Designing a minibinder for a glucose-subfamily PTS IIA component

The site on this Erysipelotrichaceae protein, a glucose-subfamily IIA component of the phosphotransferase system (PTS), posed a mixed chemical problem. Hydrophobic side chains lay among histidines and acidic groups, many of them on loops. A binder had to cover the greasy surface without taking water from polar groups and leaving them unpartnered.

Target sequence: MKLMFKNLFKPKPVDFAAPFKGRIMTLDEVPDPVFSSKSMGDGFALEMLEGKVLSPVSGKIVAVFPTGHAIGIKADDRNEYLIHLGLDTVNFKGEGFAVHVVLDQRVNPGDPLVDVDLEFFKKHKVSMVCPILVVNANSRKIRLLKEGVVQSQEKDFLAITA

Starting sequence of the 82-residue minibinder: MKPKLYMAEMTKEEAVELLKEAEDKIKEQVPLFYNLFKRFREIPGFEKKADILLENYKKSSLVKDFFYILENELGYEVILEN

The predicted pose of the binder on its target:
């Protein structure tokens, strides 16, 4: 009797909980050539459906953009993530973002990072496609294990490989 | 007065030097964002990132973020048209 080698070629999910309810997109689908070219690292995107942004990982805040639209987190598993909230949202100079974290702050999954006034950005016809990059120095790659909508804090949809 | 950056006249070589100078200043003066933008310098083909910066300023959110830092944290005046 041959053993079935289930999941032999399927990477294990990374410990990453969706930071908000959103629709999964590949980086290729992001209408921004710097993100879509993967010049700044591999990753994916979530089209934001709810504006409460929570930490996806246990780790440390390593960047907070002055406008609050971009947060960098170094996870305890050593993956480093950039979460970029919307496209061209720097142009609003912080309006629409309420930041709850500071540099060097420890966070766990579910801890509040940013409140996003999603209705404000909808009114201004701003894209709330949110790239999420893995910015590790050693060029990690991602694989999406699911399509469609993830709920806030949903796990097991993302894997990261060498 | 603020130092002026004339984007329409910037050469590729000038964009490379801007990236080097800006990243050094970000590390020194605005350390909170060093990790956000250090990728411009650390990826092989750094000069190609300068081309992307110059050619895609109007099309890329992340490039606009970089110029926000230049203007609002480092004191440059960025001029898109003559």
């Amino acid at each position: 009797m041959k053993l079935m080698f289930k999941n032999l070629f399927k990477p294990k999910p990374v410990d990453f909980a969706a930071p908000f309810k959103g629709r999964i997109m590949t980086l290729d689908e992001v209408p921004d050539p710097v993100f879509s070219s993967k010049s700044m690292g591999d990753g994916f995107a979530l089209e934001m459906l709810e504006g409460k942004v929570l930490s996806p990982v246990s780790g440390k805040i390593v960047a907070v953009f002055p406008t609050g639209h971009a947060i960098g987190i170094k996870a305890d598993d050593r993956n480093e993530y950039l979460i970029h909230l919307g496209l061209d949202t720097v142009n609003f100079k912080g309006e629409g973002f309420a930041v709850h974290v500071v540099l060097d702050q420890r966070v766990n999954p579910g801890d509040p990072l940013v409140d996003v006034d999603l209705e404000f950005f909808k009114k201004h016809k701003v894209s709330m496609v949110c790239p999420i990059l893995v910015v590790n120095a050693n060029s990690r790659k991602i694989r999406l294990l699911k399509e469609g909508v993830v709920q806030s804090q949903e796990k097991d949809f993302l894997a990261i490989t060498a | 007065m603020k130092p002026k950056l004339y984007m329409a006249e910037m050469t590729k070589e000038e964009a490379v030097e801007l990236l080097k100078e800006a990243e050094d200043k970000i590390k020194e003066q605005v350390p909170l964002f060093y990790n956000l933008f250090k990728r411009f310098r650390e990826i092989p083909g750094f000069e190609k990132k300068a081309d992307i910066l110059l050619e895609n300023y109007k099309k890329s959110s992340l490039v606009k973020d970089f110029f926000y830092i230049l203007e609002n944290e480092l004191g440059y005046e960025v001029i898109l048209e003559n």

All structures and binding changes described here were computational predictions, not experimental observations.

Variant 1. I52->Q put an amide on binder helix 3, where the isoleucine had no lasting contact with the target. The variant ranked about level with the start, which remained the best design so far. Glutamine found no steady partner either, which probably explained the indifference.

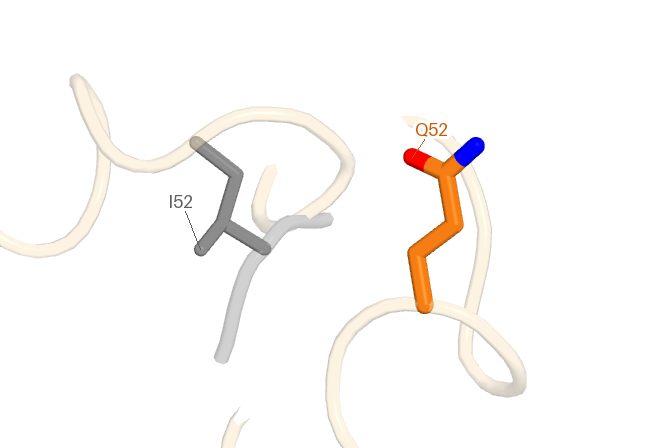
I52->Q is shown with the old side chain gray and the new one orange; target residues, blue in close-ups, were too distant to draw here. Each close-up shows one of several predicted models, with close polar atoms joined by dashes; the text counts only contacts that most of the models share.

Variant 2. S60->R changed the binder loop before helix 4, where serine hydrogen-bonded to target D32 and rested against target V34. The substitution was predicted to destabilize the complex greatly and was dropped. No reliable pose emerged. Although arginine can pair with aspartate, it was probably too long to replace this close hydroxyl contact.

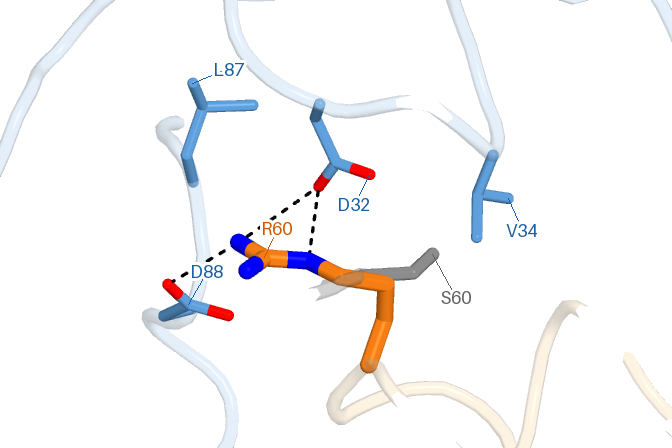
S60->R is shown with target D32, V34, L87 and D88.

Variant 3. R39->S shortened a residue on binder helix 2 that lay against target M40 and hydrogen-bonded to its backbone. Expected affinity was essentially unchanged, and arginine stayed. The new serine only grazed target S39 and M40, suggesting that the arginine's contacts had been worth little in this pose.

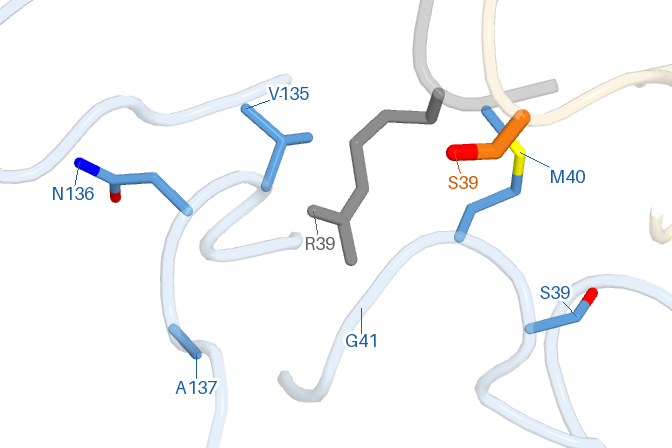
Binder R39->S is shown near target S39, M40 and V135.

Variant 4. L32->S placed a small polar residue on binder helix 2, where leucine had only brushed target V62 and A63. This was computed to be strongly favorable and became the best design so far. Serine nestled against target V64, making a backbone-to-backbone hydrogen bond and also bonding to that backbone through its side chain. Binder N35 gained packing and a backbone-directed hydrogen bond at target V62, and binder R39 formed a salt bridge with target E80. Binder R39, S61 and Y68 lost contacts with target M40, H84 and P66, respectively. The smaller residue probably let the helix approach the target strand and satisfy its backbone groups.

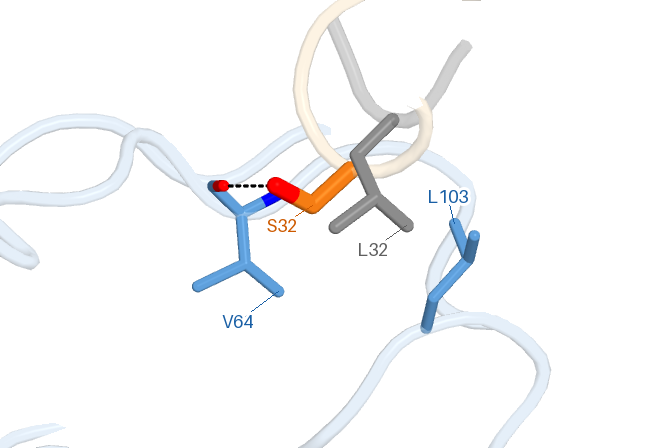
L32->S is shown with target V64 and L103.

Variant 5. D65->N removed a charge from binder helix 4, where aspartate touched target F65 and H69 and hydrogen-bonded to target H69 and H84. The ranking hardly moved, so aspartate was retained. Asparagine kept the histidine bonds and the F65 contact, while binder S61 gained hydrogen bonds to target D32 and D88 and left target L87. Hydrogen bonding apparently mattered more than charge here.

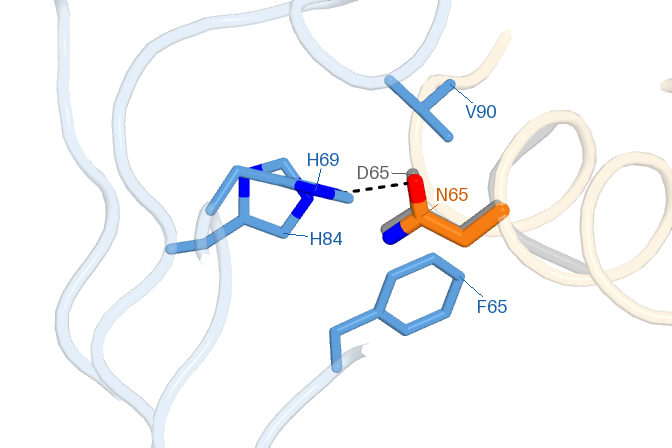
D65->N is shown among target F65, H69, H84 and V90.

Variant 6. D24->K reversed a charge on binder helix 1, at a position with no persistent target contact. It was computed to be neutral and was not kept. Lysine also stayed clear of the target, presumably too far away for its charge to matter.

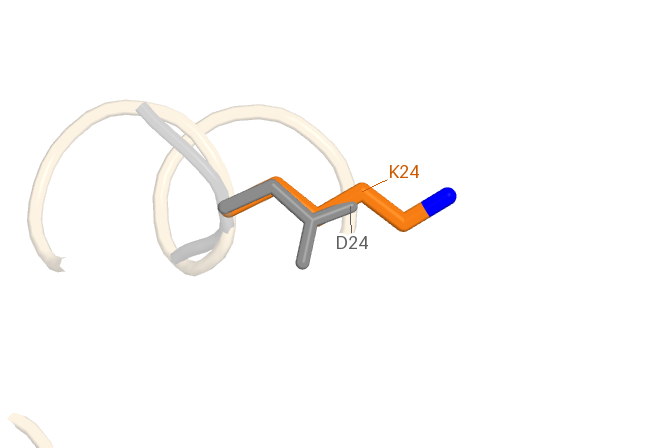
D24->K is shown with no target residue near enough to draw.

Variant 7. S61->K lengthened a residue at the start of binder helix 4. The serine touched target L87, hydrogen-bonded to the backbone of target D88, and used its own backbone to bond with target D32. The variant ranked far lower and was set aside. It had no dependable pose, but a plausible explanation was that lysine could not fit where the helix end met the target loops.

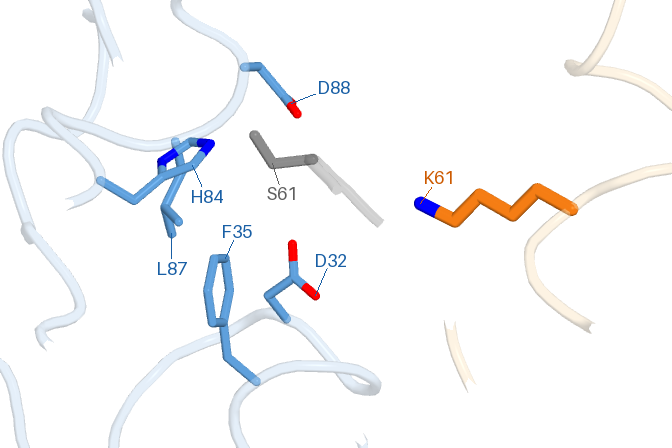
S61->K is overlaid on the earlier pose, with target D32, F35, H84, L87 and D88.

Variant 8. E42->S removed an acid from binder helix 2 that had no regular partner on the target. Predicted stability of the complex stayed about the same, and glutamate remained. Serine likewise made no steady contact, so the position seemed to contribute little to the interface.

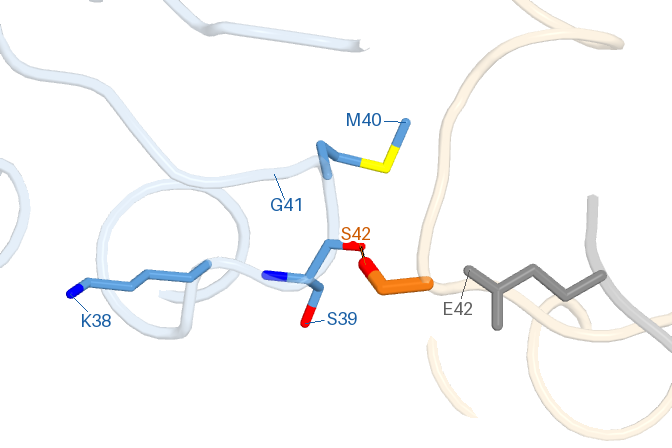
E42->S is shown with target K38, S39, M40 and G41.

Variant 9. S60->K replaced the binder loop serine that bonded to target D32 and touched target V34. Lysine was expected to reduce affinity sharply and was discarded. As with arginine, the binder could not be placed with confidence. Both results suggested that a complementary charge could not make up for excess length and a lost hydroxyl.

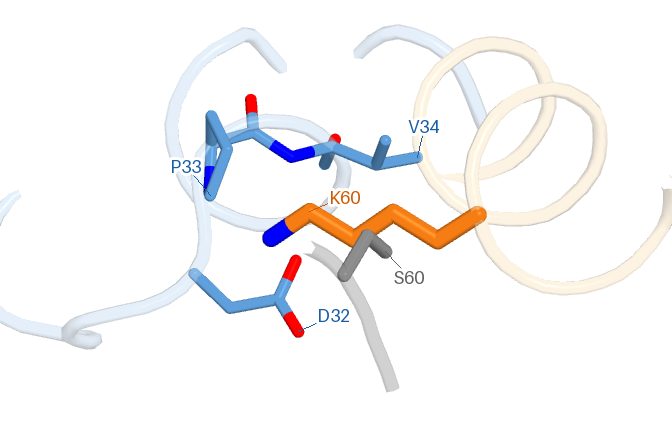
S60->K is overlaid on the earlier pose beside target D32, P33 and V34.

Variant 10. I69->R introduced a charge on binder helix 4, where isoleucine sat against target F65 and P66. The substitution was computed to be highly unfavorable and went no further. Arginine still touched F65 but not P66. Binder S32 lost its backbone-to-backbone bond with target V64, and binder N35 its packing with target V62. A long, charged side chain on this nonpolar patch probably disturbed the seating of helix 2.

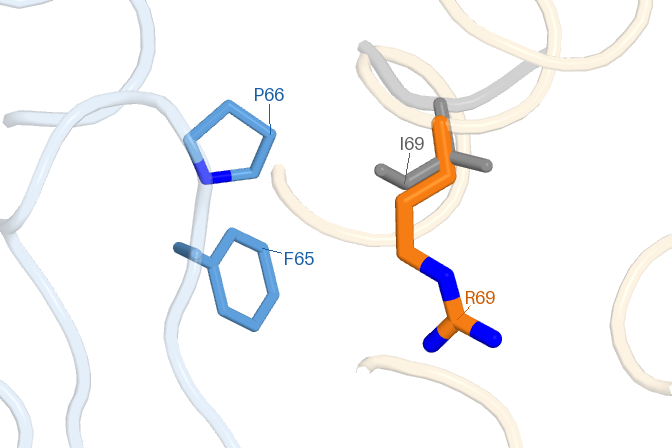
I69->R is shown with target F65 and P66.

Variant 11. I69->V trimmed a carbon from the same binder isoleucine, which contacted target F65 and P66. The variant ranked higher, and valine joined S32 in the best design so far. Valine kept only the F65 contact. Binder L36 now reached target A63, and binder R39 exchanged its salt bridge with target E80 for contact with target M40. A compact hydrophobic residue may have left the neighboring helix more room to settle.

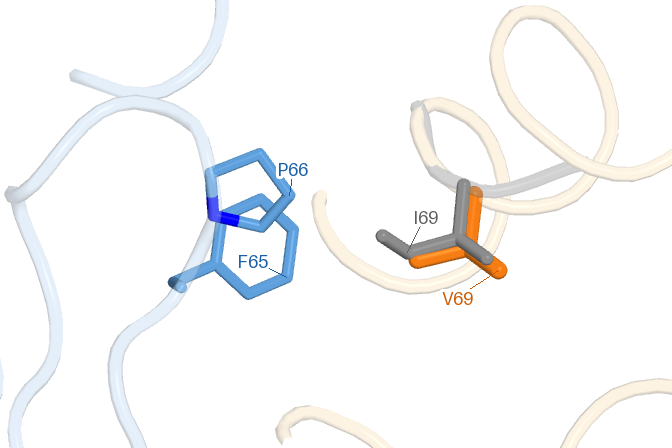
I69->V is shown with target F65 and P66.

Variant 12. I43->V made the same trim on binder helix 2, where isoleucine lightly touched target S39. It was predicted to destabilize the complex, so isoleucine stayed. Valine had no steady target contact and may have been too short to reach, although so faint an original contact offered only a partial explanation.

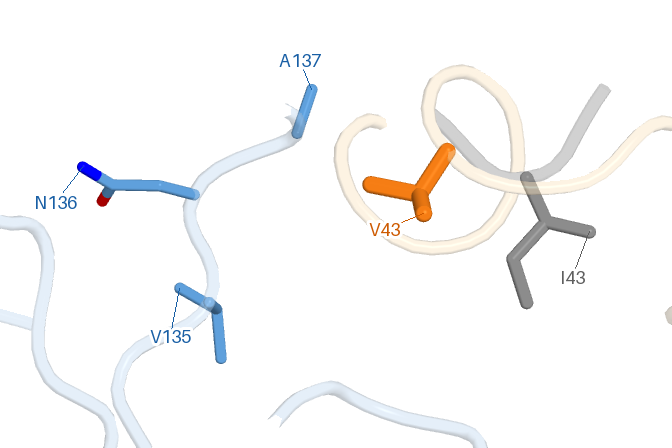
I43->V is shown with target V135, N136 and A137.

Variant 13. P44->A replaced a proline in binder helix 2 that made no sustained target contact. Alanine was expected to enhance affinity greatly and was carried forward with S32 and V69. It only skimmed target S39 and M40. Elsewhere, binder V30 met target P66, binder S32 settled against target V64, and binder R39 regained its salt bridge with target E80. Binder L36, R39 and L62 lost packing with target A63, M40 and V34, respectively. Alanine's own contacts did not explain so large a change. Proline lacks the amide hydrogen needed for helical hydrogen bonding, so its removal probably improved the shape of the helix.

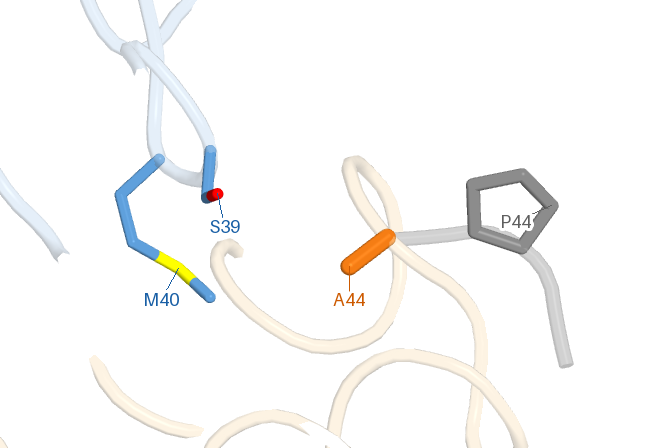
P44->A is shown with target S39 and M40.

Variant 14. R39->D reversed a charge on binder helix 2. The arginine now paired with target E80, hydrogen-bonded to the backbone of target V135, and lay along target V135 and A137. The variant ranked far lower and was not adopted. Aspartate sat close to the like-charged E80, and binder V30 lost target P66. Since serine had been tolerated here in the starting design, repulsion was a likelier main cause than the missing arginine, though the backgrounds differed.

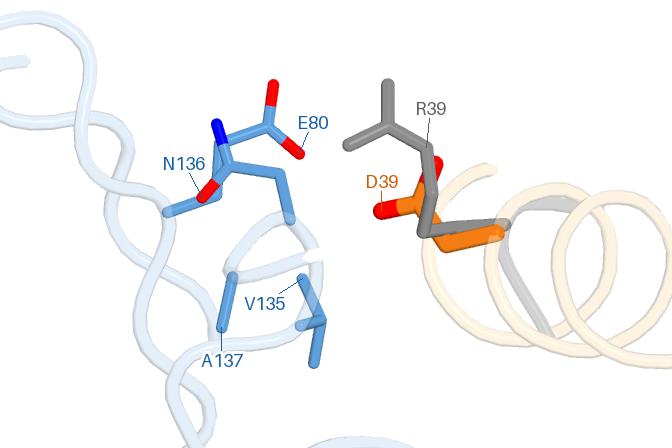
R39->D is shown with target E80, V135, N136 and A137.

Variant 15. N35->F put an aromatic ring on binder helix 2, where asparagine hydrogen-bonded to the backbone of target V62. Little change in affinity was expected, and asparagine was kept. Phenylalanine leaned on target V62 and E80, and binder L36 reached target A63. However, binder V30 left target P66, and binder R39 lost its hydrogen bond to target V135. The gains and losses apparently cancelled.

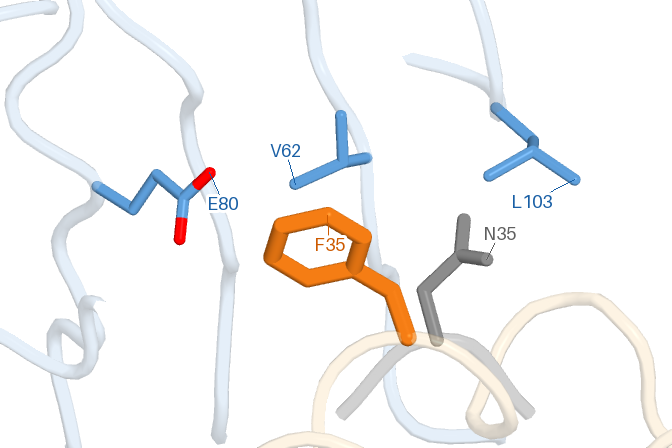
N35->F is shown with target V62, E80 and L103.

Variant 16. K59->E reversed a charge in the binder loop, where lysine rested on target P33. The effect was computed to be neutral, leaving lysine in place. Glutamate made the same contact, which suggested that it relied on the nonpolar atoms common to both residues.

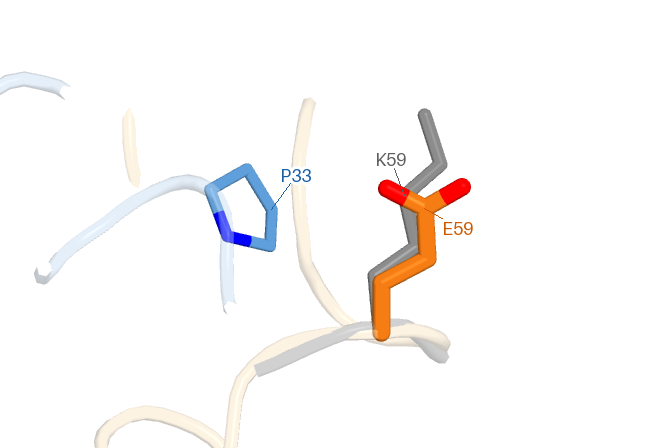
K59->E is shown beside target P33.

Variant 17. S32->L restored the starting residue on binder helix 2, replacing the serine that touched target V64 and hydrogen-bonded to its backbone. This was predicted to destabilize the complex severely, so serine stayed. Leucine contacted target L103 instead, while binder V30 lost target P66 and binder R39 lost target A137. As in variant 4, leucine's bulk seemed to hold the helix away from the strand.

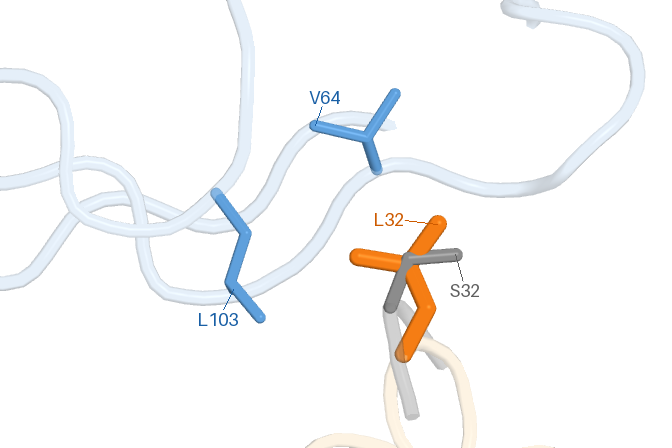
S32->L is shown with target V64 and L103.

The best design overall was variant 13, which combined L32->S, I69->V and P44->A. It ranked far higher than the start, and its interface was predicted with confidence.

Final sequence: MKPKLYMAEMTKEEAVELLKEAEDKIKEQVPSFYNLFKRFREIAGFEKKADILLENYKKSSLVKDFFYVLENELGYEVILEN

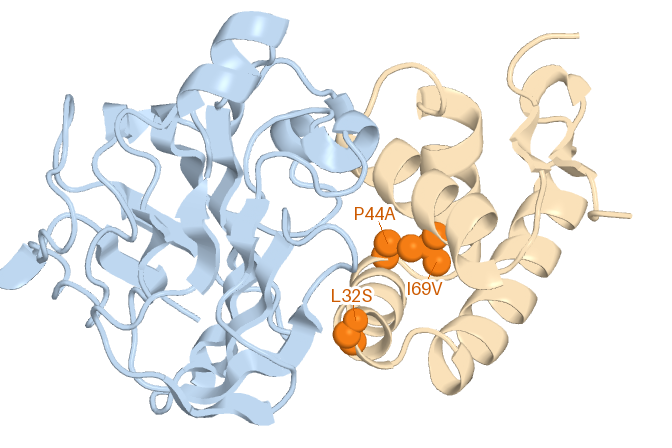
The final complex is shown with the target pale blue, the binder pale orange and the side chains that differ from the start as orange spheres.

The predictions favored small polar residues where the binder came closest to the target: serine at binder position 32 against the backbone of target V64, and serines at binder positions 60 and 61 beside target D32 and D88. At binder position 65, either aspartate or asparagine could hydrogen-bond to target H69 and H84.

Nonpolar contacts filled out the modelled interface. Binder F33, Y68 and V69 surrounded target F65, while binder L36, F40, I43 and L62 covered target L82, M40, V135 and F35. Of these binder positions, only 69 and 43 were varied, with valine preferred at the first and isoleucine at the second. The predictions also favored alanine over proline at binder position 44, and arginine over aspartate at binder position 39, near target E80. The other binder choices to avoid were leucine at 32 and long, positively charged side chains at 60, 61 or 69, even where a target acid lay close by.